# Antibody contacts on bacterial DnaJ

The target is the bacterial chaperone protein DnaJ, of which this sequence may be a single domain. Its site combines exposed strands, bearing charged and hydrophobic side chains, with neighboring loops.

Target sequence: MFKNGTSKTTQIGYVNRNNQKNHGTRGIVGNDHNQVSYKLECMMADCGEVYGSNGTDVFQRKCPTCQGGKPGIGF

Starting antibody Fv: VH: QITLKESGPTLVKPTQTLTLTCTFSGYKSNPRYVRISWIRQPPGKALEWLALIDSRGDKENNPSLKSRLTVTKDTSKNQVVLTMTNMDPVDTATYYCARMMISSPFVYWGQGTLVTVSS VL: DIQMTQSPSSLSTSVGDRVTITCRASQGINNYLAWYQQKPGKAPKLLIYEASKLASGVASRFSGSGSGTDFTFTISSLQPEDVATYFCQQADDPPFTFGQGTKLEIK

Predicted starting complex, target first:
């Protein structure tokens, strides 16, 4: 079951400035120091990519598929 | 808007392998990144999710079907292919492909194809 | 696997009546629940996603509510074209699972 993080940007339902929606975390370790991975969904039309992101990246995260963002991590 | 269409045999014999093709069009992004699920519905029964292939080509199968399922993507042909081994009469169903999203899980569906498994 | 228990299995009512269908998940799924309409020989049509959000182009008489494990689908005033089977689907965790369906008929 995916759960909220502790910050505004890591709450389930948060949509960032690039239309990436946060769906929470299972506590899987991210690829940055002391981070867990969050499941993100690209809300751009005709995309819908699902990928993992470190919590600290969520605010400005770009879709790896349609926005030239960095590759997603496991979630 | 994306459209999807299932194609393949409508009658197979028990123990045979079923191969179904989902052909998609109208996808605005690079077709290699399309995310497709296969879903089936036995006559008069509930829908059952079978498998997905995601934008990276990673796959997930319904564990209740074990290793009977293989999903592949051929983006040069705008196709996703489902292979299901060791067919049995209980596998008789209408098979759908659908584009998946978390927030709007299955908005775009193919018309479905009925596959009958009998001697 | 997350089991989806839907009730009732069938319902017969009159045009203009309020229709209520319920869906229960065997474990918490937050708001990751969708409702579909399916007419004979057709693919399902998404009506509601994230428990309560109306899909594009869907009439406002359709609504959904709930979170966690208990969810409700409502047609505020039944119309003749609403004769169909309705079912829920959890979209929280694979394998994605569907309710058994509710066959809706008009008296």
């Amino acid at each position: 079951m995916f759960k909220n993080g502790t910050s505004k940007t890591t709450q389930i339902g948060y949509v960032n400035r690039n239309n990436q929606k946060n769906h929470g975390t299972r506590g899987i370790v991210g690829n940055d120091h002391n981070q867990v991975s969050y499941k993100l969904e690209c809300m751009m039309a005709d995309c819908g990519e699902v990928y993992g992101s470190n919590g600290t990246d969520v605010f400005q995260r770009k879709c790896p598929t349609c926005q030239g963002g960095k590759p997603g991590i496991g979630f | 808007q994306i459209t999807l269409k299932e194609s393949g045999p409508t009658l197979v014999k028990p123990t045979q392998t079923l191969t179904l093709t989902c052909t998609f069009s109208g996808y605005k992004s690079n077709p290699r990144y399309v995310r497709i699920s296969w879903i089936r519905q036995p006559p008069g029964k509930a829908l059952e999710w079978l498998a997905l292939i995601d934008s990276r080509g990673d796959k997930e199968n319904n564990p209740s079907l074990k290793s009977r399922l293989t999903v592949t993507k051929d983006t040069s042909k705008n196709q996703v292919v489902l292979t299901m081994t060791n067919m049995d009469p209980v596998d008789t169903a209408t098979y759908y492909c659908a584009r998946m999203m978390i927030s709007s899980p299955f908005v775009y569906w193919g018309q479905g194809t009925l596959v009958t498994v009998s001697s | 696997d997350i089991q989806m228990t839907q009730s009732p299995s069938s319902l017969s009512t009159s045009v203009g009546d309020r229709v209520t269908i319920t869906c229960r998940a065997s474990q918490g799924i937050n708001n990751y629940l969708a409702w579909y309409q399916q007419k004979p020989g057709k693919a399902p049509k998404l009506l509601i996603y994230e428990a309560s959000k109306l899909a594009s182009g869907v009439a406002s008489r359709f609504s959904g509510s709930g979170s966690g494990t208990d969810f409700t689908f409502t047609i505020s005033s039944l119309q003749p074209e609403d004769v169909a089977t309705y079912f829920c689907q959890q979209a929280d965790d694979p394998p994605f699972t569907f309710g058994q369906g509710t066959k809706l008929e008009i008296k």

The prefixes H: and L: mark the antibody's heavy and light chains, and unprefixed residues belong to the target. Numbering is sequential along each chain. Initially, CDR-H3 lies over E41 and V50, CDR-H1 meets the loop around D46, and the light chain faces K21 and H23.

All structures and binding effects described here are computed predictions rather than measurements. Each mutant is compared with the reference, the best design up to that point.

## CDR-H3 and the surface around E41

H:I102R replaces an isoleucine that rests against H23, K39, E41 and V50 and hydrogen-bonds to E41 through its backbone. Predicted affinity falls. The mutant has no reliable placement on the target, so I can only infer that a long, charged side chain suits this spot poorly.

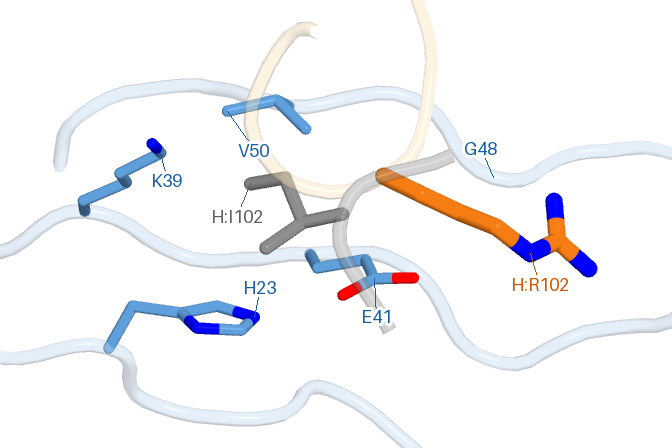
H:I102R beside H23, K39, E41, G48 and V50, with the old side chain gray, the new one orange and target residues blue. Only one of the repeated predictions is pictured each time, with dashes for its possible hydrogen bonds; the discussion ignores those that don't recur across predictions.

Next door, H:M101R changes a methionine that only grazes E41, C42 and G48. This mutant is predicted to bind better and becomes the reference. The arginine forms a salt bridge with E41 and hydrogen bonds to the backbone of C42, M44 and A45, while the H:K28 backbone gains a bond to D46. The guanidinium group probably helps by offering several donors to carbonyls that methionine cannot satisfy.

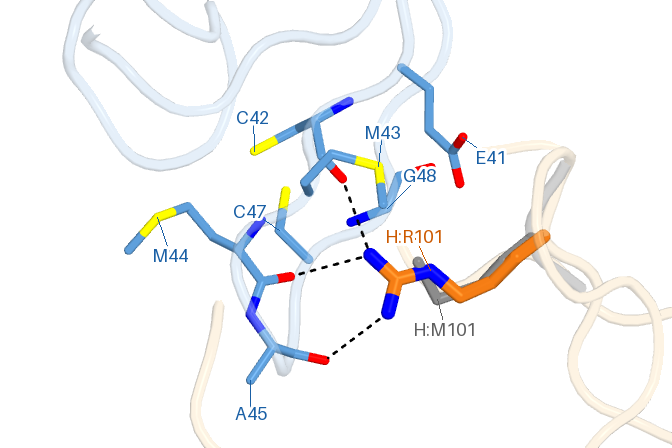
H:M101R with E41, C42, M43, M44, A45, C47 and G48.

H:I102N puts a small amide in place of the isoleucine lying against H23, K39, E41 and V50. The predicted loss is large, and again no dependable pose emerges. Since both polar replacements fare worse, nonpolar packing seems to matter here.

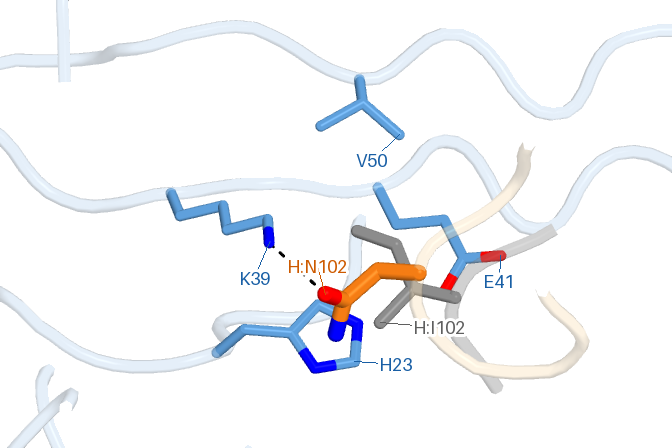
H:I102N with H23, K39, E41 and V50.

## The I12 patch and the M44–A45 backbone

In CDR-L1, L:N31Y replaces an asparagine with no persistent target contact. Predicted affinity rises sharply, and the tyrosine joins H:R101 in the reference. It lies against I12 and hydrogen-bonds to the G13 backbone, apparently spanning a gap that asparagine cannot. Elsewhere, H:R101 settles against G48 but loses its E41 salt bridge, while D46 loses its packing with H:Y27 and its bond to H:K28.

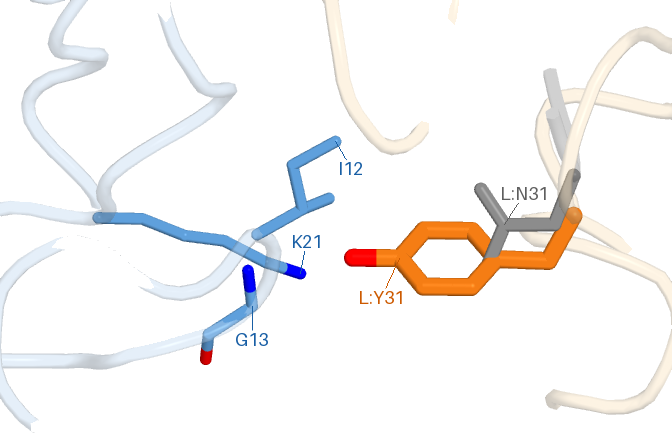
L:N31Y with I12, G13 and K21.

H:R101E reverses the charge of the residue that now bonds to the M44 and A45 backbone and leans on G48. The mutant is predicted to bind far worse. Its pose is uncertain, but glutamate cannot donate those hydrogen bonds and is probably repelled by E41 and D46.

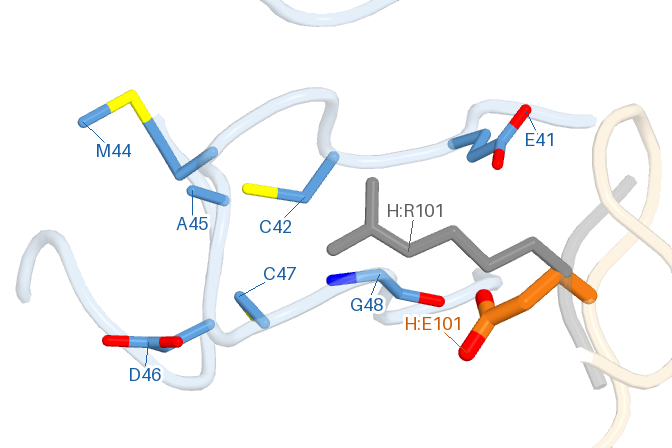
H:R101E with E41, C42, M44, A45, D46, C47 and G48.

L:Y31Q exchanges the tyrosine contacting I12 and G13 for a flexible amide. A large predicted loss follows. Glutamine merely brushes I12 and misses the G13 bond, suggesting that a polar tip is of little use without the ring.

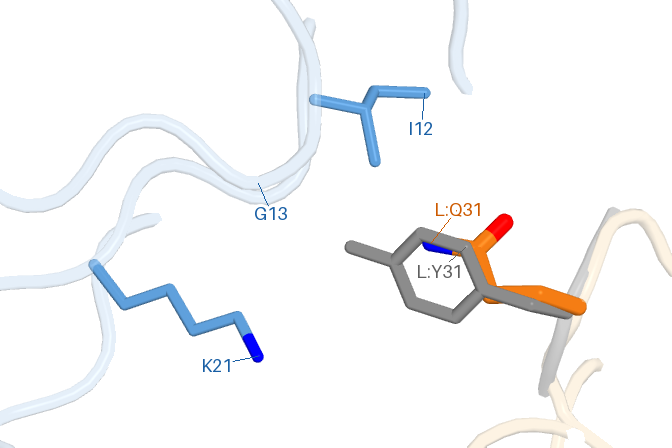
L:Y31Q with I12, G13 and K21.

## The rim near K21, F2 and E49

L:E50D shortens the CDR-L2 acid that forms a salt bridge with K21. Predicted affinity drops. The bridge survives, and the heavy chain even adds contacts, from H:K28 to D46 and from H:Y33 to T65 and C66. The contacts do not explain this result.

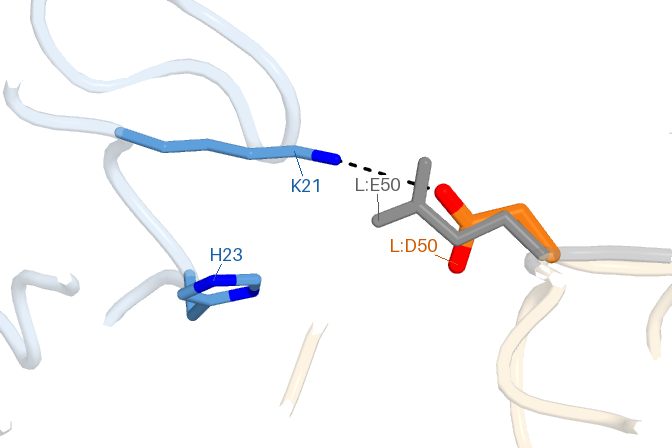
L:E50D with K21 and H23.

In CDR-L3, L:D93W replaces an aspartate that scarcely reaches M1. Predicted binding is about the same, so the reference keeps aspartate. Tryptophan does lie against F2 and R26, but contact near the possibly mobile N-terminus may be worth little.

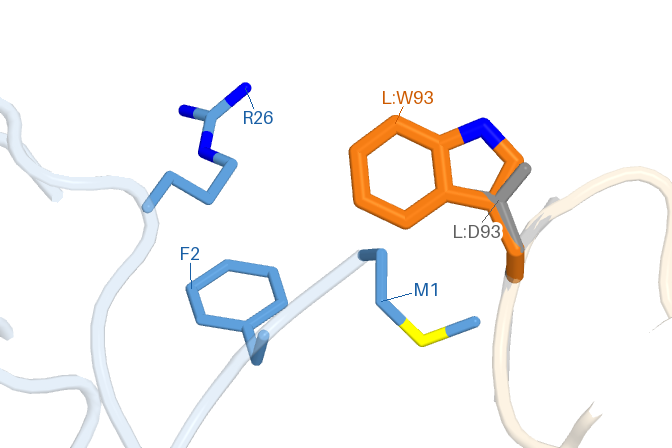
L:D93W with M1, F2 and R26.

H:S55G removes the CDR-H2 hydroxyl that hydrogen-bonds to E49. The result is a predicted loss. Glycine makes no lasting contact, and H:R101 trades G48 packing for bonds to E41 and C42. The missing E49 bond is the simplest explanation, though a looser loop could contribute.

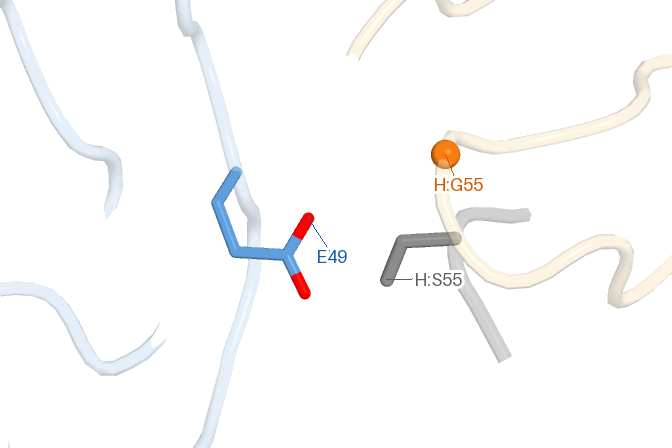
H:S55G with E49.

L:K53E reverses a CDR-L2 positive charge lying close to the similarly charged K21. Predicted affinity holds roughly steady, and the change is not kept. Glutamate finds no stable partner, and the original repulsion is probably mild, perhaps screened by solvent.

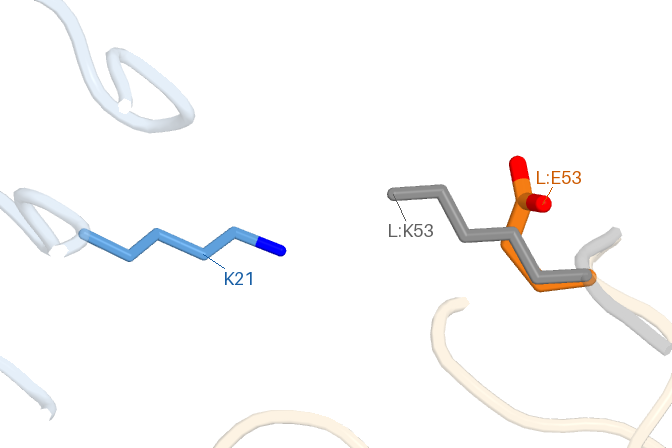
L:K53E with K21.

## From I12 across the strands to G48

L:Y31R puts arginine in place of the tyrosine that covers I12 and bonds to G13. Predicted affinity falls steeply. Arginine has no consistent contact, H:R101 shifts its bonds from M44 and A45 to E41 and C42, and H:S103 loses a bond it makes to K21 in the reference. Length alone seems no substitute for the aromatic ring.

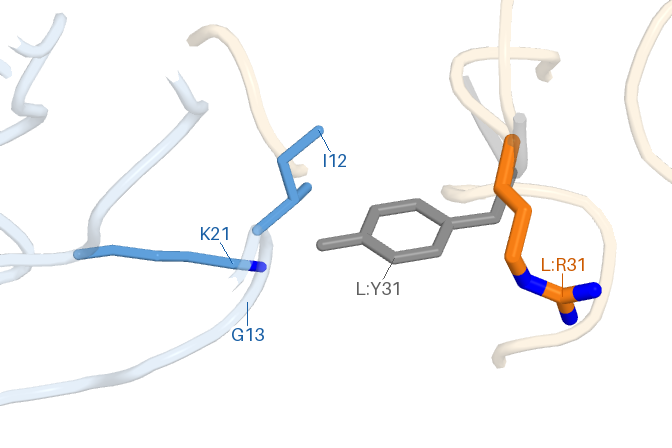
L:Y31R with I12, G13 and K21.

With H:R101L, a hydrophobic side chain replaces the arginine contacting M44, A45 and G48. This brings a large predicted loss. Leucine only skims E41 and G48, and H:S103 loses its K21 bond, although H:R99 gains one to the C47 backbone. Like methionine, leucine lacks the donors this target loop appears to favor.

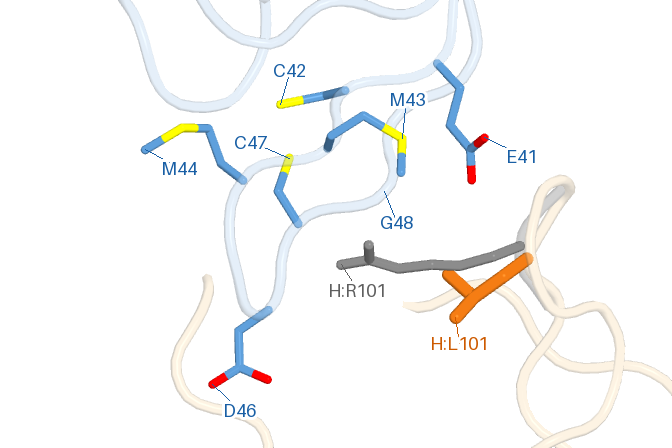
H:R101L with E41, C42, M43, M44, D46, C47 and G48.

H:R101K swaps the same arginine, bonded to the M44 and A45 backbone, for another positive residue. The mutant is predicted to bind worse. Lysine makes only glancing contact with E41, D46, C47 and G48. Its charge may explain why it costs less than leucine or glutamate, but the backbone bonds seem to require arginine's broad, planar tip.

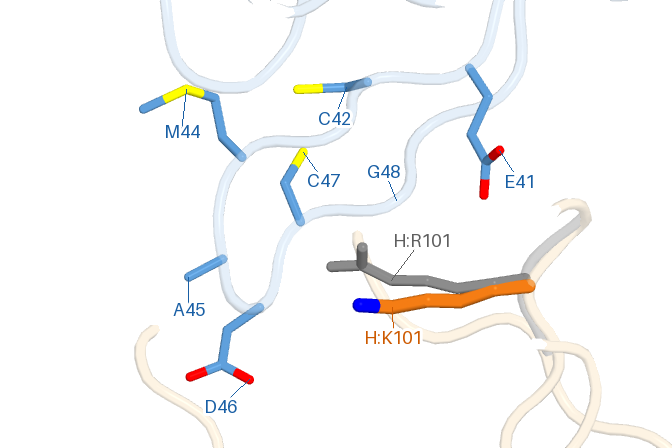
H:R101K with E41, C42, M44, A45, D46, C47 and G48.

In CDR-H1, H:R35V replaces an arginine resting on V50. Predicted affinity falls a long way. Valine makes no sustained contact, and H:R101 exchanges G48 packing for bonds to E41 and C42. Although hydrophobic, valine is probably too short to reach V50.

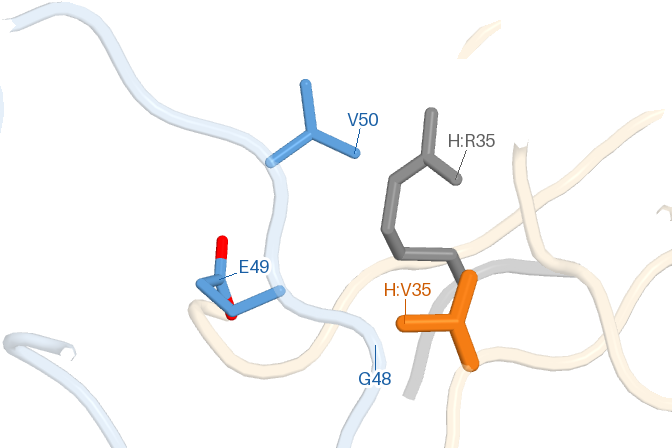
H:R35V with G48, E49 and V50.

H:S103G changes the CDR-H3 serine whose side chain bonds to K21 and E41 and whose backbone also bonds to E41. This mutant is predicted to bind much worse and cannot be placed with confidence. Removing the hydroxyl while adding flexibility plausibly unsettles the loop.

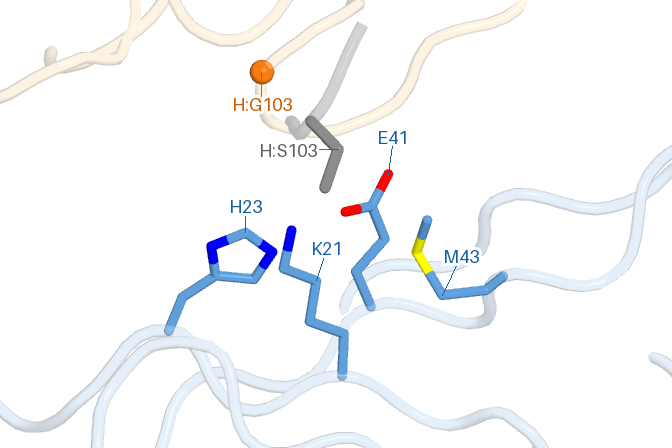
H:S103G with K21, H23, E41 and M43.

## The heavy-chain edge near T65

H:R56W replaces a CDR-H2 arginine that is in marginal contact with G72. Predicted affinity declines. Tryptophan only brushes E49 and T65, and H:R101 again leaves G48 for E41 and C42. These contacts offer no clear cause, though losing a positive charge near E49 might matter.

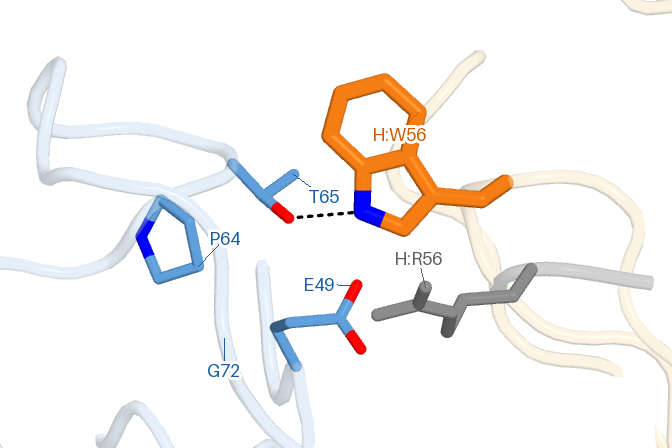
H:R56W with E49, P64, T65 and G72.

In CDR-H1, H:Y33P replaces a tyrosine lying against T65. There is a predicted gain, and this mutant becomes the reference. Proline keeps the T65 contact and also nestles against C47 and E49. Its compact ring may fit more closely, and its restricted backbone may steady the loop.

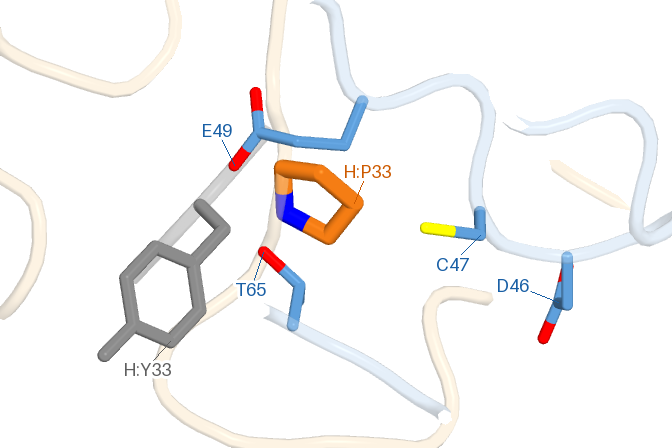
H:Y33P with D46, C47, E49 and T65.

## The interface as a whole

The best design combines H:M101R, L:N31Y and H:Y33P, and is predicted to bind far better than the starting antibody.

Final sequence: VH: QITLKESGPTLVKPTQTLTLTCTFSGYKSNPRPVRISWIRQPPGKALEWLALIDSRGDKENNPSLKSRLTVTKDTSKNQVVLTMTNMDPVDTATYYCARMRISSPFVYWGQGTLVTVSS VL: DIQMTQSPSSLSTSVGDRVTITCRASQGINYYLAWYQQKPGKAPKLLIYEASKLASGVASRFSGSGSGTDFTFTISSLQPEDVATYFCQQADDPPFTFGQGTKLEIK

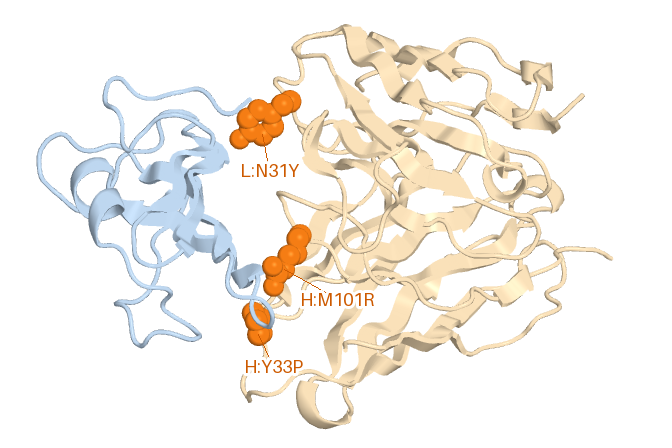
The final complex, with the target pale blue, the binder pale orange and side chains that differ from the start as orange spheres.

At the center, the predictions favor a CDR-H3 with three kinds of side chain. Arginine at H:101 donates hydrogen bonds to the M44–A45 backbone, nonpolar isoleucine at H:102 packs among H23, K39, E41 and V50, and serine at H:103 offers a hydroxyl to K21 and E41.

On the flanks, they favor aromatic tyrosine at L:31 against I12, compact proline at H:33 against C47, E49 and T65, and a long arginine at H:35 reaching V50. Serine at H:55 suits E49, and glutamate is preferred to aspartate at L:50, opposite K21.

They argue against polar replacements at H:102, giving up the guanidinium at H:101 or the ring at L:31, and trimming either serine to glycine. Tryptophan at H:56 or L:93 and charge reversal at L:53 bring no predicted benefit.